The target is a bacterial cytoplasmic protein.

Target sequence: MGIKELLPIGSVVLLEGGEKKLMIFGIKQTADDVEYDYIGVIYPEGNLGNDQGQFFFQHEDIKEVIFKGYEDDERENFIGRLADFYAKQG

Starting antibody Fv, with VH and VL each numbered sequentially: VH: QVQLQESGPGLVKPSETLSLTCTVSGGSIRYHFWSWVRQPPGKGLEWIGYIFYSGGTYYNPSLKSRLTISVDMSKSQFSLTLSSATAADTAVYYCARIMLEDPGFALDYWGQGTLVTVSS VL: DIVMTQSPLSLPVTPGEPASISCRSSQSLVSSNGFTFLAWYLQKPGQSPQLLIYLASDRASGVPDRFSGSGSGTDFTLKISRVEAEDVGVYYCMQVLTRPETFGQGTRLEIK

Predicted structure:
């Protein structure tokens, strides 16, 4: 999946097999040497302040996009820089 | 209703790898965190680690260097391996689910437990 | 690691009377958002643990209302208003604020 096709942060999604909505708050995150497309929190509660409240997943885990997050020129510039970074890696 | 069942060898020789599998039935393995907890005979509970169904893992630092937790979604299973077993690893091993429907993050469903003895 | 300390370790009780179990944590279990990440479990003889209380005071589904949890910061209490024979077992508190998650050493409730 291309970097520019990633959902913006603030998107609210349902994952396959899940009934609790998640809100995406980060992209291209690494945990235990595995790179994930997204990191999210439970919706509507958000960050609860405990360690267990972060959910790493891939785009193909998403069953439904409930709300697509905010997009503007600043986001487009960021995602473009990120795409350039990944293109130089290989 | 979700049910969890541990399986694996009850006897492991010292220095060998302890290996267990938890089978999830009556519900989906997707979307949840899946945890391992152990209890040495006559003693208290110790958290081992958990995995999000898509692969993110978190391990107790005391075990991390020997520990792997993995998930096989096609079989509706998650697994535990603990290398270089010693007698201190003798325990009843439980698999459990972390609740997400309420933000408590407690262990709401538990397997029946399986005793693993590390002995020559 | 957050250390969880339970008292008493053994609690003999006459059926029909109240019981109270204490759990103390080495640090506050209150998150920055005001949630208290403390759970209680009962392990009946020969059984797996079962969840009783989460978020310090919320009863899990199917748990009788004679069980109640309370507490502040580092001091927590599980109360049973009227002990029944089926309540026999070992009670554990557990913190789920900070990894690694940790349990108390257990309180054995017995009928005397």
């Amino acid at each position: 999946m291309g970097i520019k096709e990633l959902l913006p942060i603030g998107s609210v999604v349902l994952l396959e097999g899940g009934e609790k909505k998640l809100m995406i708050f980060g992209i291209k995150q690494t945990a235990d040497d595995v790179e994930y497309d997204y990191i999210g929190v439970i919706y509507p509660e958000g960050n609860l302040g405990n360690d267990q409240g972060q959910f790493f997943f891939q785009h193909e885990d998403i069953k439904e996009v409930i709300f697509k997050g905010y997009e503007d020129d600043e986001r487009e510039n960021f995602i473009g820089r990120l795409a350039d970074f990944y293109a130089k890696q290989g | 209703q979700v049910q969890l069942q541990e399986s694996g060898p009850g006897l492991v020789k010292p220095s060998e790898t302890l290996s267990l599998t938890c089978t999830v039935s009556g519900g989906s393995i997707r979307y949840h965190f899946w945890s391992w907890v152990r209890q040495p005979p006559g003693k208290g509970l110790e958290w081992i680690g958990y995995i999000f169904y898509s692969g993110g893992t978190y391990y107790n630092p005391s075990l991390k260097s020997r520990l792997t937790i993995s998930v096989d979604m096609s079989k509706s299973q998650f697994s535990l391996t603990l290398s270089s077993a010693t007698a201190a690893d003798t325990a009843v091993y439980y698999c459990a689910r972390i609740m997400l429907e309420d933000p408590g993050f407690a262990l709401d469903y538990w397997g029946q437990g399986t005793l693993v003895t590390v002995s020559s | 690691d957050i250390v969880m300390t339970q008292s008493p370790l053994s609690l003999p009780v006459t059926p029909g009377e109240p019981a109270s179990i204490s759990c103390r944590s080495s640090q506050s279990l209150v998150s920055s958002n005001g949630f208290t990440f403390l759970a209680w479990y009962l392990q009946k003889p020969g059984q797996s643990p079962q969840l009783l209380i989460y978020l310090a005071s919320d009863r899990a589904s199917g748990v009788p209302d004679r069980f109640s949890g309370s507490g502040s910061g580092t001091d927590f209490t599980l109360k049973i208003s009227r002990v029944e024979a089926e309540d026999v077992g070992v009670y554990y508190c557990m913190q789920v604020l900070t990894r690694p998650e940790t349990f108390g050493q257990g309180t054995r409730l017995e009928i005397k």

All structures and binding effects described here are computer predictions, not laboratory measurements.

Is the variant with VL F37V and T98R predicted to bind less well than the starting design?

Prediction: Yes, less well. In the starting design, VL Phe37 in CDR-L1 rests against target Leu48 and Asn50, while Thr98 in CDR-L3 only grazes Asp51 and Gln52. The variant has no reliable pose. Valine may be too short to replace the ring, but the two mutations cannot be judged separately.

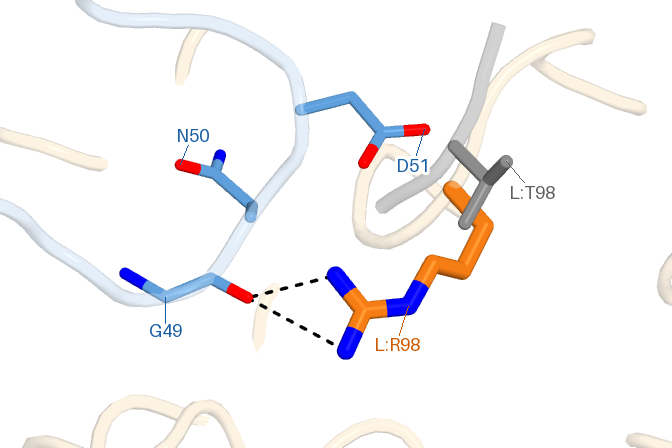
VL T98R near target Gly49, Asn50 and Asp51, with the old side chain gray, the new one orange and the target blue. Each close-up shows one of several predicted models, with close polar atoms joined by dashes; only those that persist from model to model count as bonds in the text.

True or false: VH G56N would boost the predicted affinity.

Prediction: True, affinity goes up. This CDR-H2 position keeps its backbone hydrogen bond to target Tyr36, and the new side chain reaches target Phe56, probably filling space that glycine leaves empty. Elsewhere, VH Arg30 gains a salt bridge to target Asp61. This variant becomes the current lead.

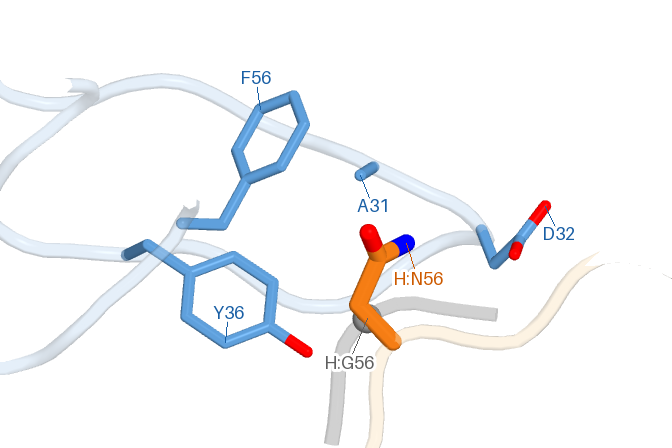
VH G56N with target Asp32, Tyr36 and Phe56.

In a word or two, what is the expected effect of VH T57Y with F105L on binding?

Prediction: Steep decline. VH Thr57 hardly meets target Asp32, but Phe105 in CDR-H3 lies against target Leu48, Asn50, Gln52, Gly53 and Phe55. Leucine may be unable to cover so broad a patch. With no dependable pose to inspect, however, the bulky Tyr57 remains a suspect too.

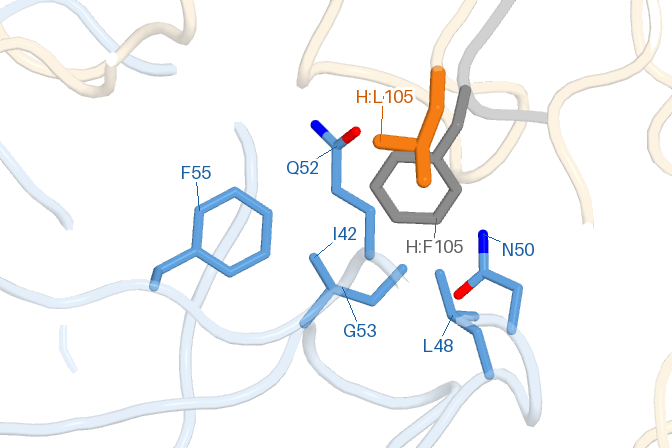
VH F105L with target Leu48, Asn50, Gln52, Gly53 and Phe55.

Would you call VH Y53K, N56Q and P103M with VL F37D a gain or a loss?

Prediction: Seemingly a large loss, with no convincing pose. In the current lead, VH Tyr53 touches target Leu15 and Asp61, VH Asn56 meets Tyr36 and Phe56, and VH Pro103 and VL Phe37 both contact Leu48. Replacing two aromatic rings with charges beside target leucines is plausibly costly, though any of the four mutations could contribute.

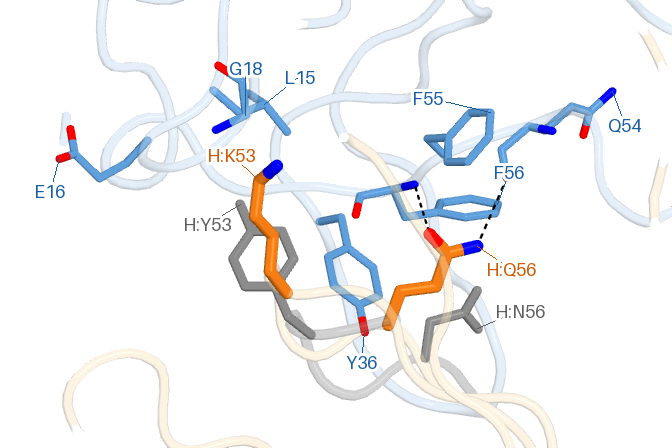
VH N56Q and Y53K with target Leu15, Tyr36, Phe55 and Phe56.

Does the variant with VH Y58L and VL S31T bind less well in the model than the current lead?

Prediction: Yes, less well. VH Leu58 trades a faint contact with target Phe56 for packing on Asp51. VL Thr31 keeps serine's hydrogen bond to the target Leu48 backbone and adds packing there. But VL Asn33 loses its packing on Leu48, and VL Arg99 loses part of its hold on Asp51, so the new contacts may come at their neighbors' expense.

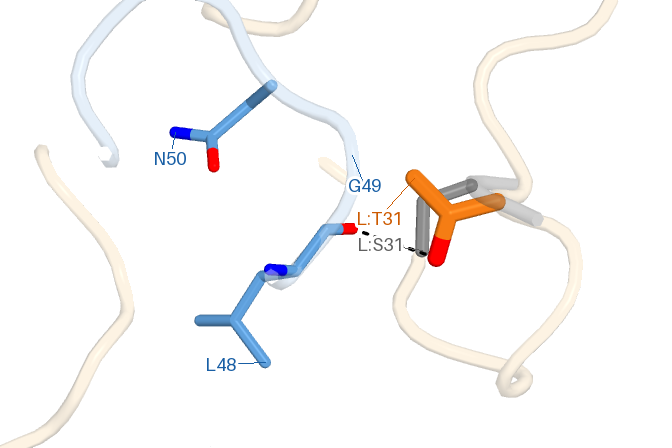
VL S31T with target Leu48, Gly49 and Asn50.

True or false: VH P103D with VL V96T would raise the computed affinity.

Prediction: False; affinity goes down. VH Asp103 touches target Glu45 and Leu48 as proline does, but brings a negative charge close to the glutamate, where repulsion is likely. Meanwhile, the backbone hydrogen bond from VL position 96 moves from target Gln52 to Asn50, which could also matter.

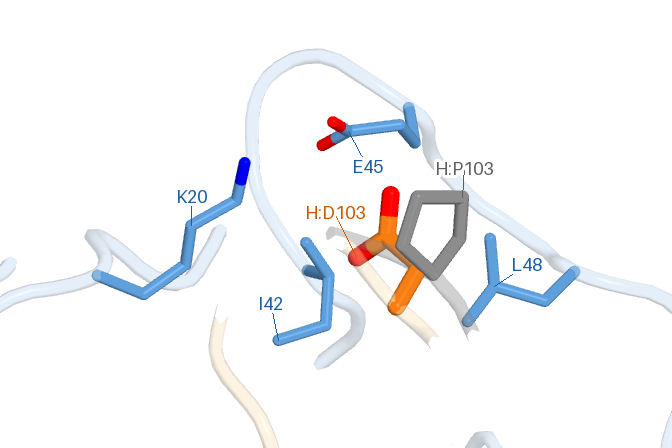
VH P103D with target Ile42, Glu45 and Leu48.

Which verdict sums up the predicted effect of VH L100W with VL R99L?

Prediction: Improvement. VH Leu100 in CDR-H3 touches only target Phe55, whereas tryptophan spans Lys20, Leu22, Ile42 and Phe55. A large ring seems well suited to this mostly nonpolar patch. VL Leu99 gives up one hydrogen bond to target Asp51, but keeps the one made through its own backbone and adds packing on Gln52. Both mutations are carried forward.

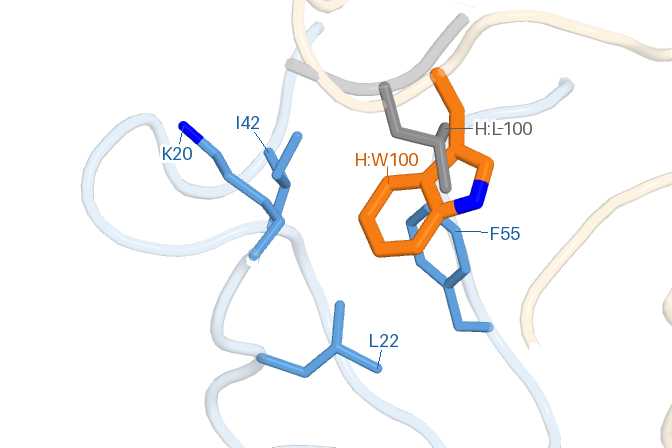
VH L100W with target Lys20, Leu22, Ile42 and Phe55.

Is VH R30M, F52M and S54A with VL L99G likely to be a gain or a loss?

Prediction: Seemingly a heavy loss. The mutations remove VH Arg30's salt bridge to target Asp61, VH Phe52's ring against Phe55 and Phe56, VH Ser54's hydrogen bond to the Phe56 backbone, and VL Leu99's side chain beside Asp51 and Gln52. No trustworthy pose emerges, and the cost cannot be assigned to any one change.

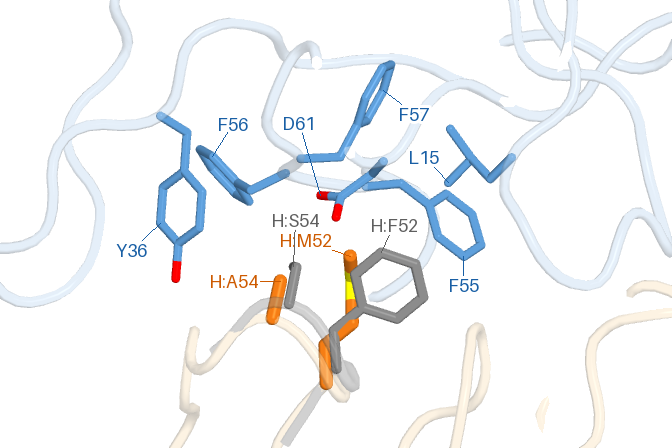
VH F52M and S54A with target Phe55, Phe56 and Asp61.

Is the variant with VH Y31G and VL F35Y expected to bind less well than the current lead?

Prediction: No, it binds better. VH Tyr31 in CDR-H1 lies along target Leu15, Gly17 and Gly18 and hydrogen bonds to the backbone of Glu19 and Lys20. Glycine instead makes a backbone-to-backbone bond with Glu16, and VH Glu101 takes over the bonds to Glu19 and Lys20. Removing the ring may let the loops settle together, although VH Arg30 loses its salt bridge. VL Tyr35 keeps contact with target Leu48 but leaves Glu45. The pair joins the current lead.

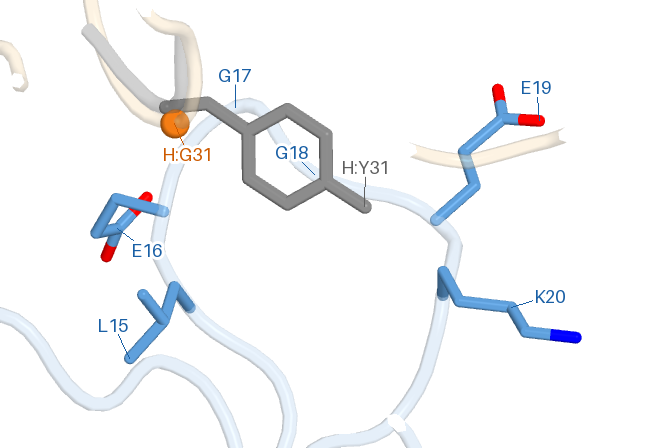
VH Y31G beside the target stretch from Leu15 to Lys20.

True or false: VH F33N with VL N33Y would strengthen the modelled binding.

Prediction: False; affinity falls sharply. VH Phe33 packs against target Phe55, which asparagine scarcely reaches. VL Tyr33 lies against target Asn47 and Leu48 but lacks the old hydrogen bond to the Asn47 backbone. VH Phe52 also loses target Leu15. The missing aromatic contact is a plausible cause, though it is not tested alone.

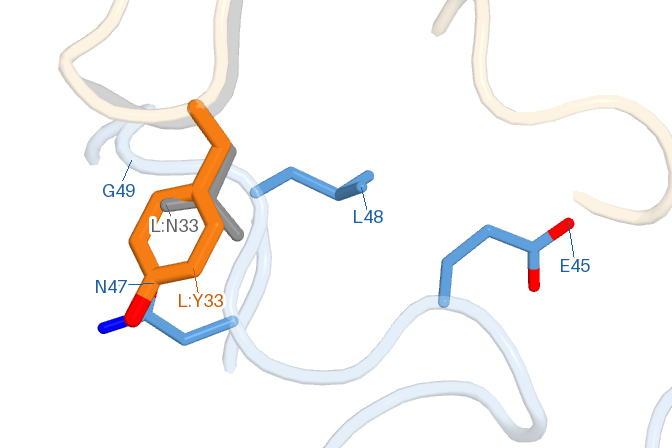
VL N33Y with target Asn47, Leu48 and Gly49.

What is the computed consequence of VH P103L with VL T98R?

Prediction: Improvement. Where VH Pro103 touches only target Leu48, leucine reaches Ile42 and Glu45 too, adding nonpolar surface without a charge. VL Arg98 turns a marginal contact with target Asp51 into a salt bridge and hydrogen bonds to the Gly49 backbone. Both are kept. The earlier setback with T98R may therefore have come from F37V, although the surrounding design has also changed.

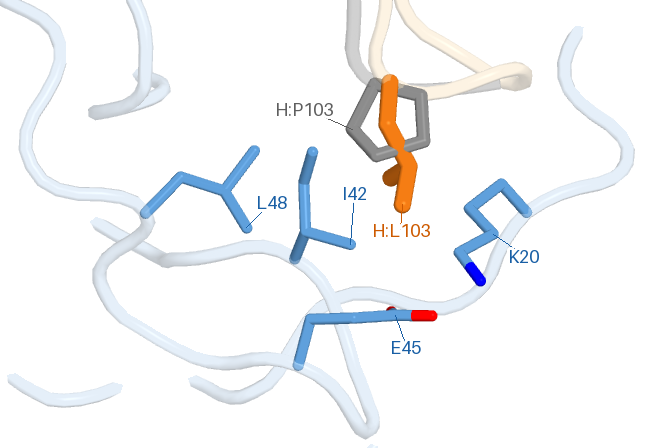
VH P103L with target Ile42, Glu45 and Leu48.

Would you expect a gain or a loss from VL S32T, Y35N, F37Y and R98V?

Prediction: Seemingly a large loss. In the current lead, VL Tyr35 and Phe37 lie against target Leu48, Ser32 skims it, and Arg98 holds Gly49 and Asp51. In the variant, VL Asn35 and Tyr37 instead hydrogen bond around target Arg81 and Asp84, Val98 brushes Lys88, and Thr32 finds no consistent partner. VL has moved to another surface, perhaps because several anchors change at once.

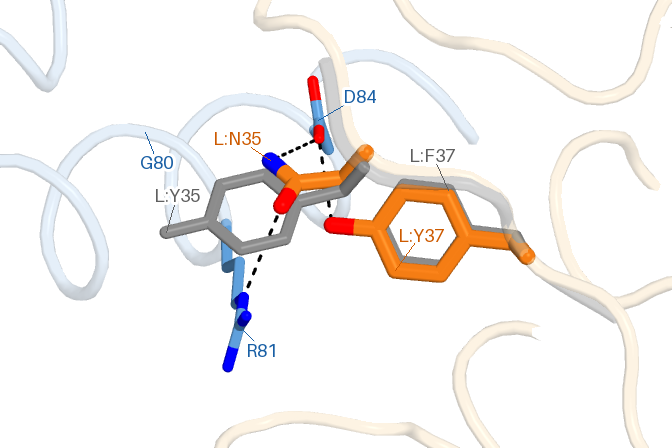
VL F37Y and Y35N near target Gly80, Arg81 and Asp84, with the old binder overlaid on the new pose.

Does the VH H32Q variant bind less well than the current lead, according to the model?

Prediction: No, about as well. VH His32 in CDR-H1 has only a tenuous contact with target Gly17, and glutamine hydrogen bonds to that residue's backbone. The bond brings no clear benefit, possibly because it replaces one with water. His32 stays.

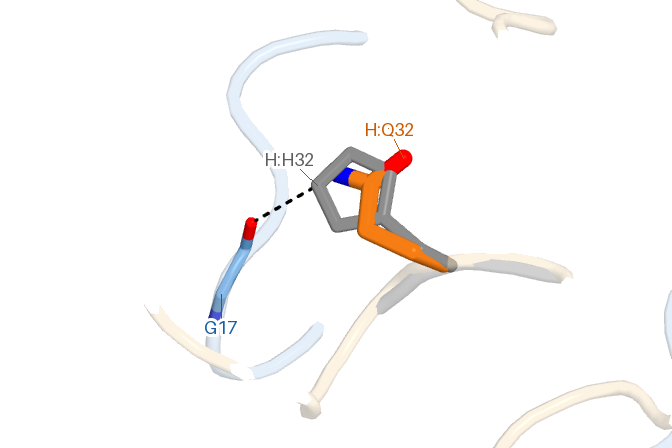
VH H32Q with target Gly17.

True or false: VH F105P would increase the predicted affinity.

Prediction: False; affinity drops. VH Phe105 covers target Ile42, Asn50, Gln52, Gly53 and Phe55, while proline only brushes Asn50 and Gln52. VH Glu101 also loses its bonds to target Glu19 and Lys20, suggesting that proline disturbs CDR-H3 as well as removing the ring. As a lone mutation, this is direct evidence for keeping Phe105.

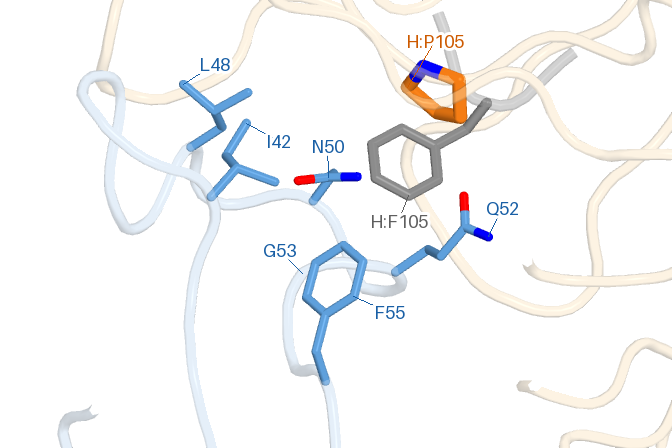
VH F105P with target Ile42, Asn50, Gln52, Gly53 and Phe55.

What, is the modelled effect of VL V96A on binding?

Prediction: Negligible. This CDR-L3 residue hydrogen bonds to target Gln52 through its backbone, which alanine does equally well. That probably explains the tolerance, even though VH Tyr50 loses its packing on Gln52. The current lead keeps valine.

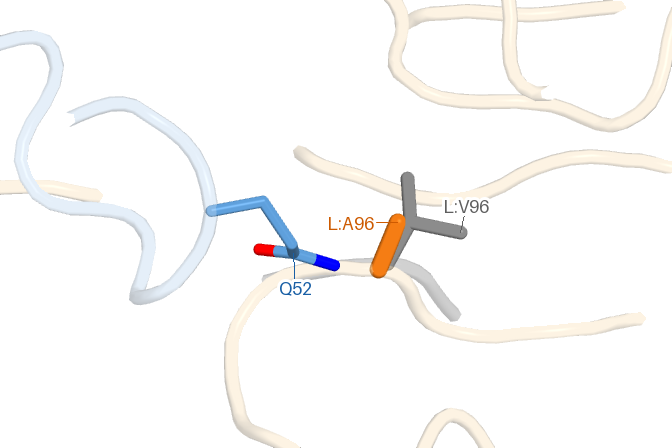
VL V96A with target Gln52.

Would you judge VH R30Y with E101Q a gain or a loss?

Prediction: Seemingly a loss. VH Tyr30 touches target Glu16 just as arginine does. VH Gln101 removes a negative charge near target Glu19 and keeps both hydrogen bonds to the backbone of Glu19 and Lys20, but no longer packs against Gly18 or Glu19. VH Tyr53 also loses a hydrogen bond to target Asp61. These losses may outweigh any relief from repulsion.

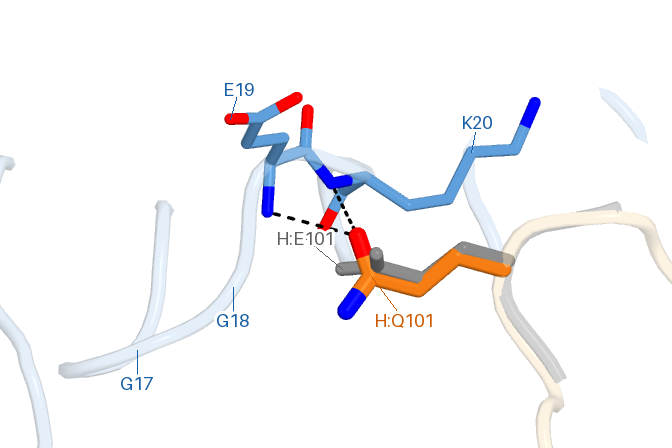
VH E101Q with target Gly18, Glu19 and Lys20.

Is the variant with VH S54R and G55D plus VL N33A and E101K predicted to bind less well than the current lead?

Prediction: No, it binds better. VH Arg54 exchanges serine's contacts with target Phe56 and Phe57 for salt bridges to Glu60 and Asp61, a natural match for that acidic helix. VH Asp55 hydrogen bonds to target Tyr36, which glycine hardly touches. VL Ala33 gives up the bond to target Asn47 but stays against Leu48, and VL Lys101 preserves the bond to Gln52. All four are kept, with their individual shares unknown.

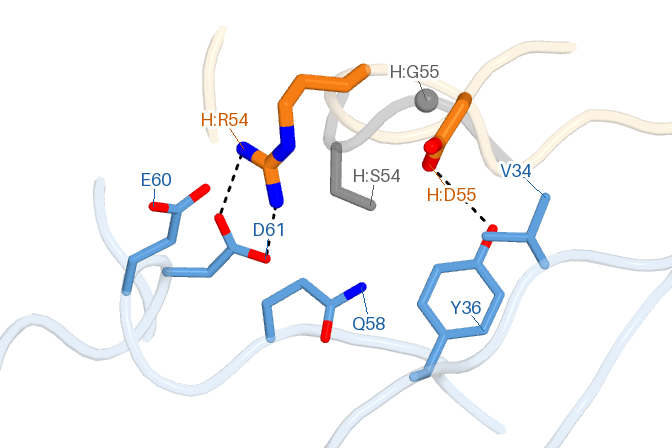
VH S54R and G55D with target Tyr36, Glu60 and Asp61, with the old binder overlaid on the new pose.

That variant is the best overall, with a confidently modelled interface and far better predicted binding than the start. It carries VH Y31G, S54R, G55D, G56N, L100W and P103L, and VL N33A, F35Y, T98R, R99L and E101K.

Final sequence: VH: QVQLQESGPGLVKPSETLSLTCTVSGGSIRGHFWSWVRQPPGKGLEWIGYIFYRDNTYYNPSLKSRLTISVDMSKSQFSLTLSSATAADTAVYYCARIMWEDLGFALDYWGQGTLVTVSS VL: DIVMTQSPLSLPVTPGEPASISCRSSQSLVSSAGYTFLAWYLQKPGQSPQLLIYLASDRASGVPDRFSGSGSGTDFTLKISRVEAEDVGVYYCMQVLRLPKTFGQGTRLEIK

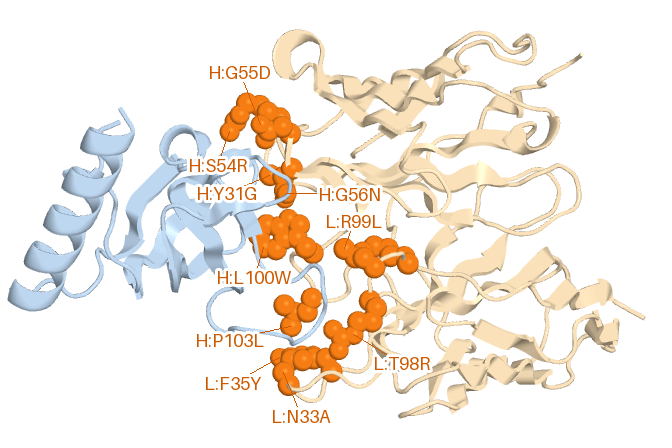
The final complex, with the target pale blue, the binder pale orange and side chains that differ from the start as orange spheres.

The predictions favor large nonpolar side chains over target Phe55, Ile42 and Leu48. VH Phe33, Phe52, Trp100 and Phe105 surround Phe55, while VH Leu103 and VL Tyr35 and Phe37 cover Leu48. Around this core, they favor arginines at VH 54, facing target Glu60 and Asp61, and at VL 98, facing Asp51. They also favor VH Asn56 against target Tyr36 and Phe56, with VH Asp55 bonding to Tyr36. Along the target loop from Glu16 to Lys20, the preferred arrangement is a small residue at VH 31, with VH Glu101 bonding to the target backbone.

VH 32 and VL 96 tolerate modest changes. The predictions argue against removing the ring of VH Phe105 and, less directly, against shrinking VH Phe33 or VL Phe37 or placing an acid at VH 103 beside target Glu45. Most of these preferences come from combined mutations, so the firmest are the two isolated by single changes: asparagine over glycine at VH 56, and phenylalanine over proline at VH 105.